# Reading a nanobody interface with a Nostoc exoribonuclease-like protein

The target was a 3'-5' exoribonuclease Rv2179c-like domain-containing protein from Nostoc, or possibly one domain of it.

Target sequence: MHYWLDTEFIEDGRTIELISIGIVAEDGRELYFQNAECDFSRASNWVKANVLPHLEGDFLTCTGSDRWKTRQAIATSIVRFLSWYPKEPHFEEGWKPEFWGYYADYDWVAFCQLFGAMIDLPKGFPMYANDIKQWCKQLGDPELPKQDKGEHNALADARWNKQAWEFLRTYEEDCVITRLDISNPFG

Starting nanobody (VHH): QVQLVETGGGLVQPGGSLRLSCTASGFYFAGDSLNWVRQAPGKGLEWLSRIYPYSGGTKYADSVKGRFTISRDNAKNTLYLQMNSLQPDDTAVYFCARFPGSPIRLTLEHISWGQGTQVTVSS

Computed backbone of the complex, before any changes:
């Protein structure tokens, strides 16, 4: 099952602290939480202007929305979210989730920190995320769909990551089909 | 195991219509791009149409645009091709074809094919 993730975070060149996380599943399920344990006093002026106004409720008190959760509650919710699978013949207990992000390096660090060190990831979790930007580069940097200018929310950005991923898959499939041999490959 | 089974082929008069079906199993049907391809007698493969796994986006070859309509029913794991205004040069074996959603680097070898259904257009 494919999952598209994005985060908002505080960074200072040495540490990454989660502000919010959004995850979109291939089957259309969505997850969004805000970190009630975040030290917003460490937020840069850019984060204060561009990220904090898009949070639900009051980030000064971490109240006014049920999206405010501890890191542990977010981690537990993610485990539950990834343990669900559709009733399809190819989806079964023990299948591996595949994560995708756009410029995903820091998002993956913030995700893993919800569980501790990388070695503390639950059984069956991948040890890496796939990066849509790397895929773009490999395909010759095709122009991605426009992202909505007014959205600076981790769930909205995760939805766009899915759209960009779907565009790139389509682009690659089109490239493959143009190489379809006109000989008779069916014996 | 991936399976694709085409049905709905047969004999039809020029100007007639047919609806092909492709029933799928062994993969997440809703997550994959699906295609129709045909092979006329003594000729190579001709790609006809694709339907994408999102928003219902479609593409058509110029030879069938406006006459053929691709659709899918994800609840039934079934792909359709509505063929109208059929002519004798539409006579071919029609295949459904699937691109996997998982491999990042796609090749022709990653395509899953059905066994095909015969369409014959003659008076």
């Amino acid at each position: 099952m494919h999952y598209w993730l994005d985060t908002e975070f505080i960074e200072d060149g040495r540490t990454i602290e989660l502000i919010s996380i959004g995850i979109v599943a291939e089957d259309g399920r969505e997850l969004y939480f805000q970190n009630a344990e975040c030290d917003f006093s460490r937020a840069s002026n850019w984060v204060k202007a561009n990220v904090l106004p898009h949070l639900e409720g009051d980030f000064l008190t971490c109240t006014g929305s049920d999206r405010w959760k501890t890191r542990q509650a977010i981690a537990t919710s993610i485990v539950r979210f990834l343990s669900w699978y559709p009733k399809e013949p190819h989806f079964e207990e023990g299948w591996k989730p595949e994560f995708w992000g756009y410029y995903a390096d820091y998002d993956w660090v913030a995700f893993c920190q919800l569980f501790g060190a990388m070695i503390d990831l639950p059984k069956g979790f991948p040890m890496y995320a796939n990066d849509i930007k790397q895929w773009c580069k490999q395909l010759g940097d095709p122009e991605l769909p426009k992202q909505d200018k007014g959205e600076h929310n981790a769930l909205a950005d995760a939805r766009w990551n899915k759209q960009a991923w779907e565009f790139l898959r389509t682009y690659e499939e089109d490239c493959v089909i143009t190489r379809l041999d006109i000989s008779n490959p069916f014996g | 195991q991936v399976q694709l089974v085409e049905t709905g082929g047969g004999l039809v008069q020029p100007g007639g219509s047919l609806r092909l079906s492709c029933t799928a199993s062994g993969f997440y049907f809703a997550g994959d791009s699906l295609n129709w391809v045909r092979q006329a007698p003594g000729k190579g493969l001709e790609w006809l149409s694709r339907i994408y796994p999102y928003s219902g986006g479609t593409k058509y070859a110029d030879s069938v645009k406006g006459r053929f309509t691709i659709s899918r029913d994800n609840a039934k794991n079934t792909l359709y091709l509505q063929m109208n205004s059929l002519q004798p040069d539409d006579t071919a074996v029609y295949f459904c074809a699937r691109f996997p959603g998982s491999p990042i680097r796609l090749t022709l070898e990653h395509i899953s094919w059905g066994q095909g259904t015969q369409v014959t257009v003659s008076s």

The site centered on the target's helical stretch from Trp165 to Asp181, where acidic Glu172, Glu173 and Asp174 lead into hydrophobic Val176, Ile177 and Leu180. The nanobody covered it mainly with CDR2, CDR3 and framework residues, while CDR1 also reached toward target His90.

Both chains are numbered sequentially, with no antibody numbering scheme. Every structure and effect here was predicted, and none comes from a measurement. Each variant was compared with the parent sequence, meaning the best design up to that point.

## 1. F27L

With F27L in CDR1, predicted binding was essentially unchanged, so the parent sequence stayed. Phe27 had made a backbone hydrogen bond to target His90, whereas Leu27 found no lasting partner. That bond apparently contributed little.

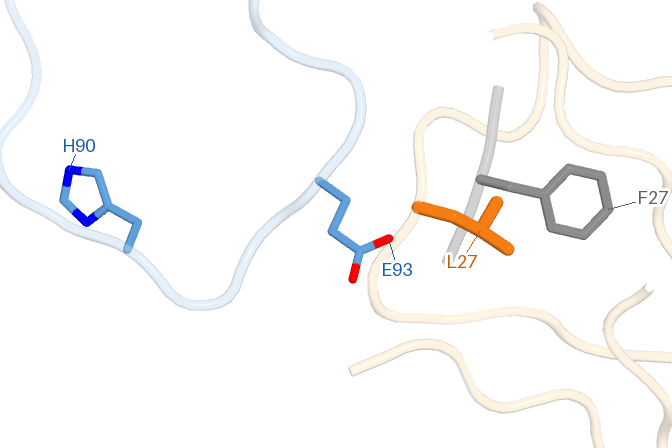
F27L near target His90 and Glu93, with the old side chain in gray, the new one in orange and target residues in blue. In every panel, a dashed line is a polar contact in that particular model; the description keeps to bonds found in a majority of the models.

## 2. G101S

The CDR3 variant G101S scored above the parent sequence and replaced it. Ser101 kept glycine's backbone hydrogen bond to target His2 and added one through its hydroxyl, while binder Tyr54 gained contact with target Glu26. A small polar side chain seemed to make use of room that glycine had left empty.

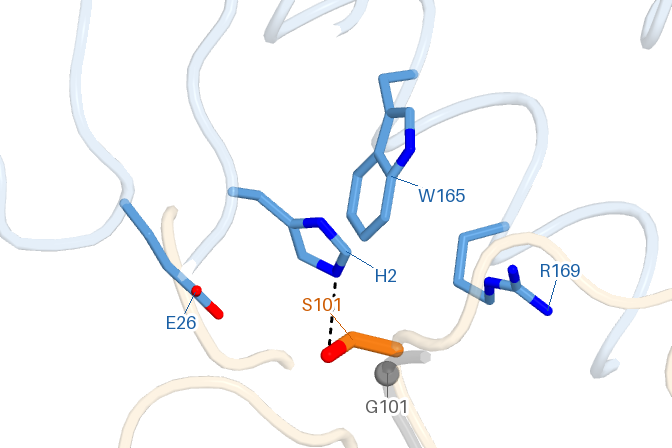
G101S with target His2, Glu26, Trp165 and Arg169.

## 3. L108F

L108F in CDR3 was disfavored by the calculation and dropped. Leu108 had rested against target Val176, Arg179 and Leu180. Phenylalanine kept Leu180 and reached Pro185 but lost the others, suggesting that a flat ring fitted this helical surface less well than branched leucine.

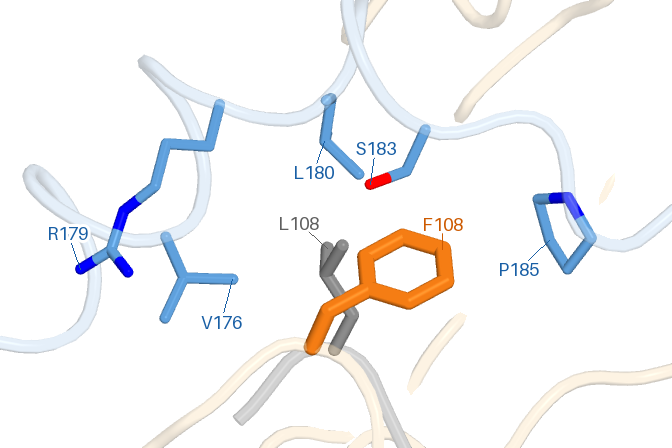
L108F beside target Val176, Arg179, Leu180 and Pro185.

## 4. S33R

S33R in CDR1 scored about level with the parent sequence and was not kept. Serine's hydrogen bond to target Glu173 became a salt bridge, and Arg33 also bonded to target Thr170 and the Glu166 backbone. However, its positive charge lay near target Arg169, and binder Ser101 lost its backbone bond to His2. The gains and costs may have cancelled.

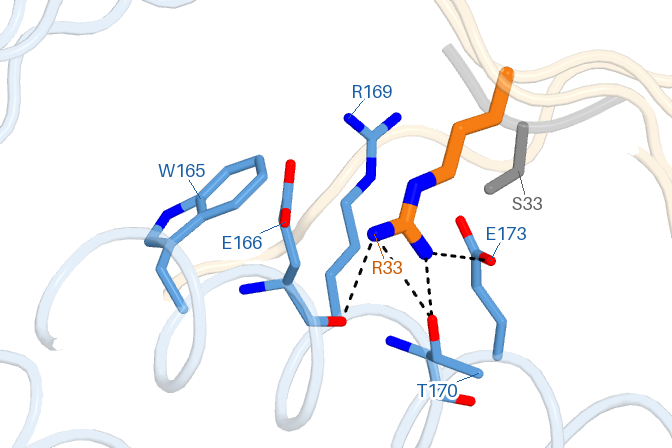
S33R among target Glu166, Arg169, Thr170 and Glu173.

## 5. S33G

Predicted binding was reduced by S33G, so serine remained. Glycine lost the hydrogen bond to target Glu173 and made no persistent contact of its own. Together with the arginine result, this suggested that position 33 benefited from a side chain able to engage that carboxylate.

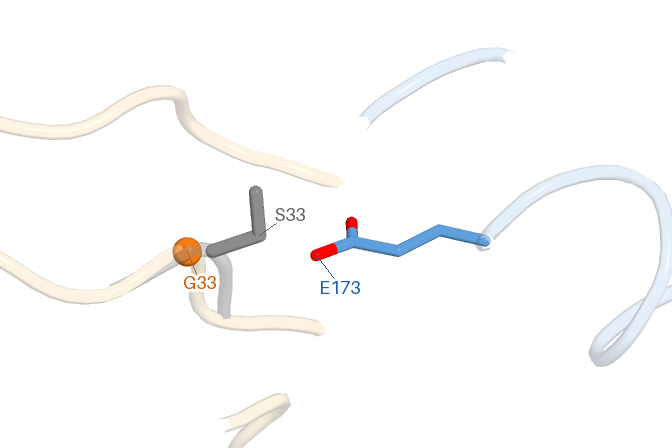
S33G opposite target Glu173.

## 6. P53G and P103V

The modelled interface improved with P53G in CDR2 and P103V in CDR3, and both were carried forward. Position 53 had no stable target contact before or after. Pro103 had leaned on target Trp100, whereas Val103 made a backbone hydrogen bond to target Arg169.

Binder Tyr28 traded target His90 for Gly94, Trp95 and a backbone bond with Glu93, while binder Ser101 lost its side-chain bond to His2. Removing prolines may have let the loops settle differently, but neither mutation was tested alone.

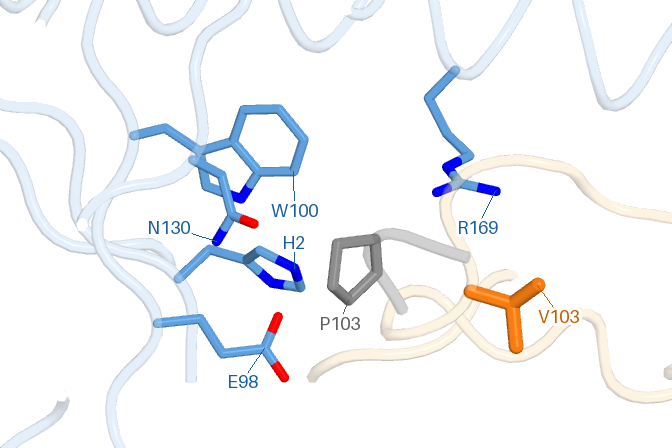
P103V with target His2, Glu98, Trp100, Asn130 and Arg169.

## 7. R98Y

R98Y in CDR3 scored far below the parent sequence and was discarded. Arg98 had formed a salt bridge with target Glu93, which neutral tyrosine could not replace. Binder Tyr28 also lost its hold on Glu93 and Gly94, so the arginine may have helped position this target loop against CDR1.

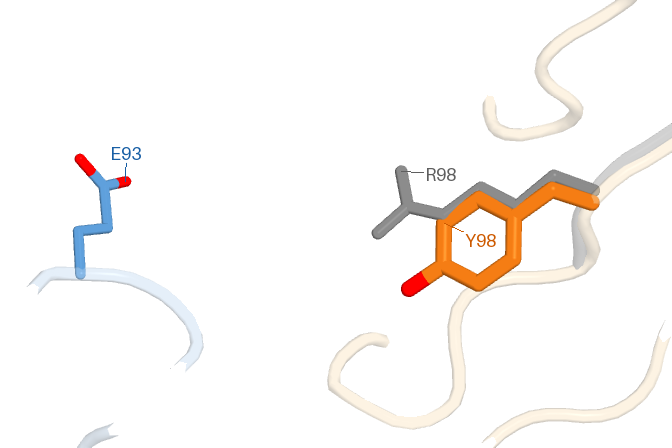
R98Y near target Glu93.

## 8. F27I

The F27I variant was predicted to bind more weakly and was set aside. Phe27 had only grazed target Glu93, and Ile27 merely brushed His90 and Phe91. The clearer change was next door, where binder Tyr28 lost target Met1, Glu93 and Gly94. Leucine had been tolerated in an earlier parent sequence, so isoleucine's branching close to the backbone may have disturbed CDR1.

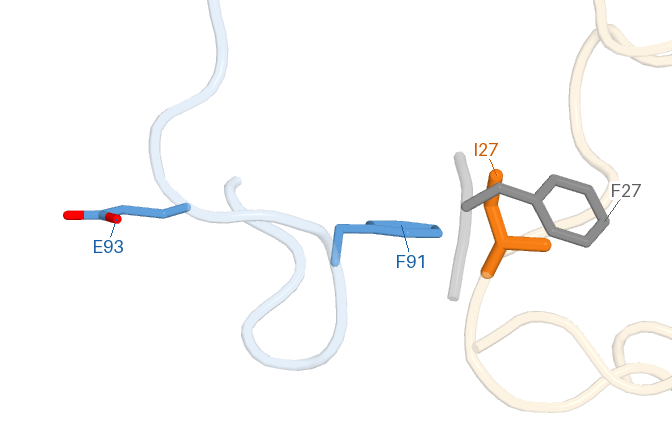
F27I alongside target Phe91 and Glu93.

## 9. I111R

The calculation strongly disfavored I111R in CDR3, and isoleucine stayed. Ile111 had lain against target Val176, but the variant could not be placed reliably on the target, leaving its contacts unknown. A long, charged side chain beside a hydrophobic patch was a plausible cause.

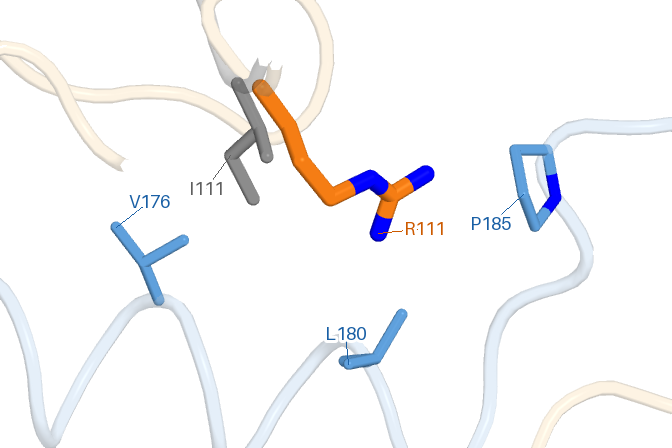
I111R with target Val176, Leu180 and Pro185.

## 10. R105Q and L108W

Combining R105Q and L108W in CDR3 made the modelled interface deteriorate, and neither was retained. Arg105's salt bridge with target Glu172 gave way to a backbone hydrogen bond. Trp108 touched target Leu180 but lost Arg179, and binder Tyr28 and Arg98 lost their bonds to target Glu93. The lost charge, the bulkier ring or both could have been responsible.

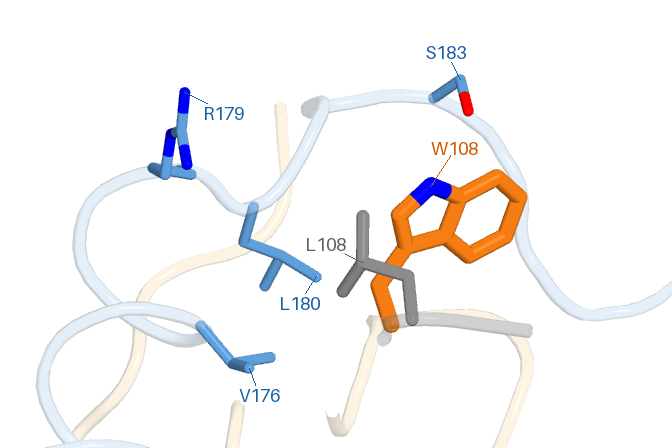
L108W beside target Val176, Arg179, Leu180 and Ser183.

## 11. S101D

With S101D, predicted binding was sharply reduced, and the parent sequence stood. Asp101 still hydrogen-bonded to target His2 and made a backbone bond to Arg169, so its own contacts did not explain the drop. Farther away, binder Tyr28 lost target Met1, Glu93 and Gly94. A negative charge may have been poorly tolerated at this largely acidic site.

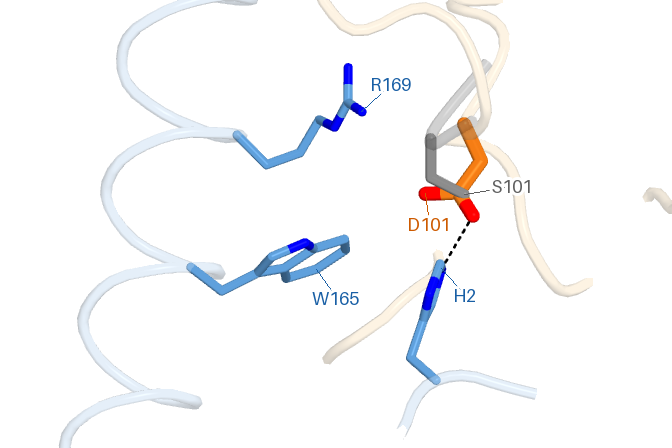
S101D with target His2, Trp165 and Arg169.

## 12. Y52N

The CDR2 variant Y52N was predicted to bind more tightly and became the parent sequence. Tyr52 had touched target Thr170, while Asn52 had no lasting target contact. The benefit therefore looked indirect: binder Trp47 gained a backbone hydrogen bond to target Asp181, and binder Arg50 settled against Ile177, although binder Phe95 left Phe186. Removing the ring may have let nearby residues seat better on the helix.

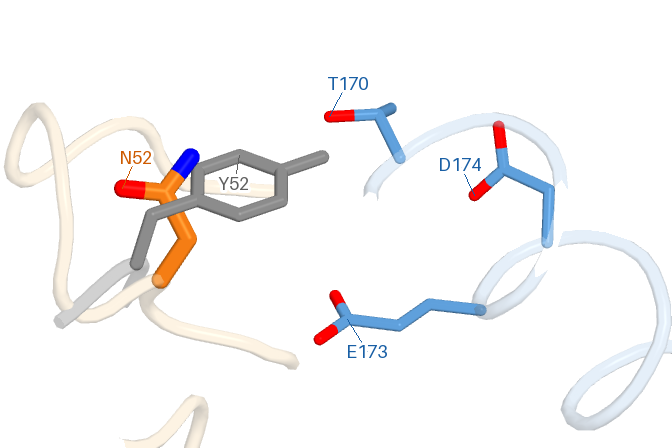
Y52N near target Thr170, Glu173 and Asp174.

## 13. Y28V and L108Q

Y28V in CDR1 together with L108Q in CDR3 scored below the parent sequence and went no further. Val28 lost tyrosine's contact with target Trp95 and the backbone bond with Glu93. Gln108 lay along target Arg179 and bonded to its backbone but gave up Leu180, and binder Ile104 lost target Trp135. Both mutations removed nonpolar contact, so either could have mattered.

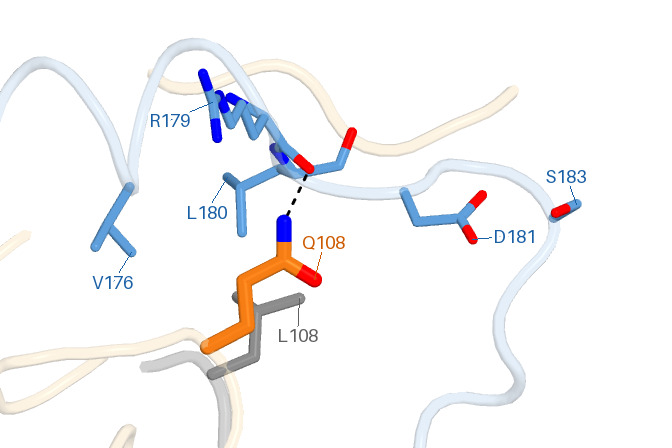
L108Q beside target Val176, Arg179, Leu180 and Asp181.

## 14. F27M and Y54F

The pairing of F27M in CDR1 with Y54F in CDR2 was disfavored by the calculation and left out. Met27 did not engage the target, and binder Tyr28 lost target Trp95. Phe54 stayed against target Glu166 and Arg169 but lost Trp165 and, lacking a hydroxyl, the hydrogen bond to Thr170. That bond was a plausible contributor, though the mutations could not be separated.

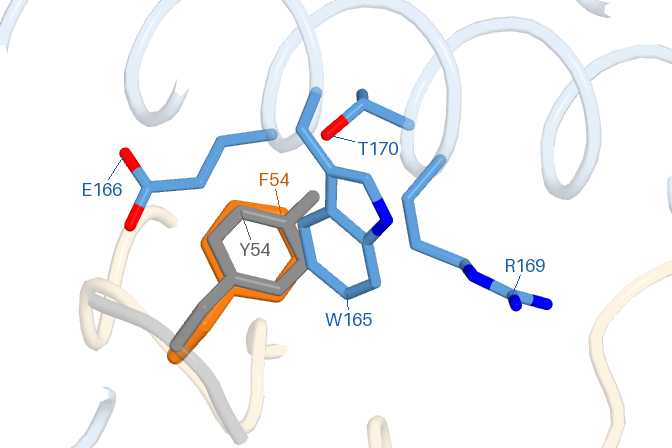
Y54F among target Trp165, Glu166, Arg169 and Thr170.

## 15. I104Q and L106H

When I104Q and L106H were made in CDR3, the modelled interface deteriorated severely, and both were rejected. Ile104 had nestled against target Trp100 and Trp135, and Leu106 against Glu172, Glu173 and Val176, each also making a backbone hydrogen bond. No dependable binding arrangement emerged for the variant. Polar side chains probably suited these nonpolar contacts poorly, although the share of each mutation was unknown.

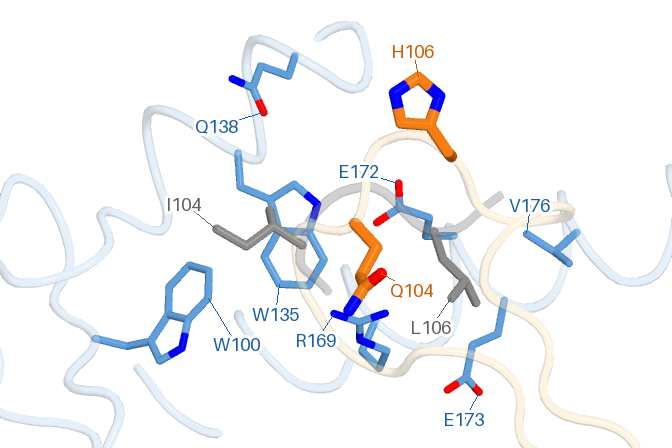
I104Q and L106H laid onto the parent sequence's pose, with target Trp100, Trp135, Glu172, Glu173 and Val176.

## The resulting design and the target's preferences

The best design was variant 12, carrying Y52N, P53G, G101S and P103V. It scored far above the starting nanobody, and its interface was predicted with moderate confidence.

Final sequence: QVQLVETGGGLVQPGGSLRLSCTASGFYFAGDSLNWVRQAPGKGLEWLSRINGYSGGTKYADSVKGRFTISRDNAKNTLYLQMNSLQPDDTAVYFCARFPSSVIRLTLEHISWGQGTQVTVSS

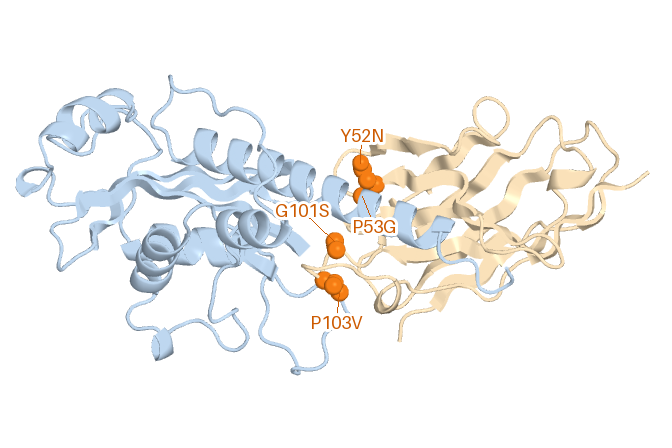
The whole final complex, with the target in pale blue, the binder in pale orange and side chains that differ from the start as orange spheres.

The predictions favored a hydrophobic cover over target Val176, Ile177 and Leu180, supplied by binder Trp47, Phe99, Leu106, Leu108 and Trp113, with Ile104 against target Trp100 and Trp135. Around it, they favored hydrogen-bond donors and positive charges facing target Glu173 and Asp174, here binder Ser33, Arg50 and Lys59. Binder Tyr28 and Tyr54 added both packing and hydrogen bonds. Several of these positions were never mutated alone or at all, so their roles rested largely on modelled contacts.

Within the binder's loops, the calculation preferred small, neutral serine at 101, asparagine over tyrosine at 52, and the joint replacement of prolines 53 and 103. It disfavored an acid at 101, arginine at 111, tyrosine in place of Arg98, glycine at 33, isoleucine at 27 and polar residues at 104 and 106 together. Every variant that replaced Leu108 also scored lower. Overall, the predictions favored preserving aliphatic packing on the helix and Tyr28's hold on the target's Glu93 loop, and a new hydrogen bond or salt bridge was no guarantee of improvement.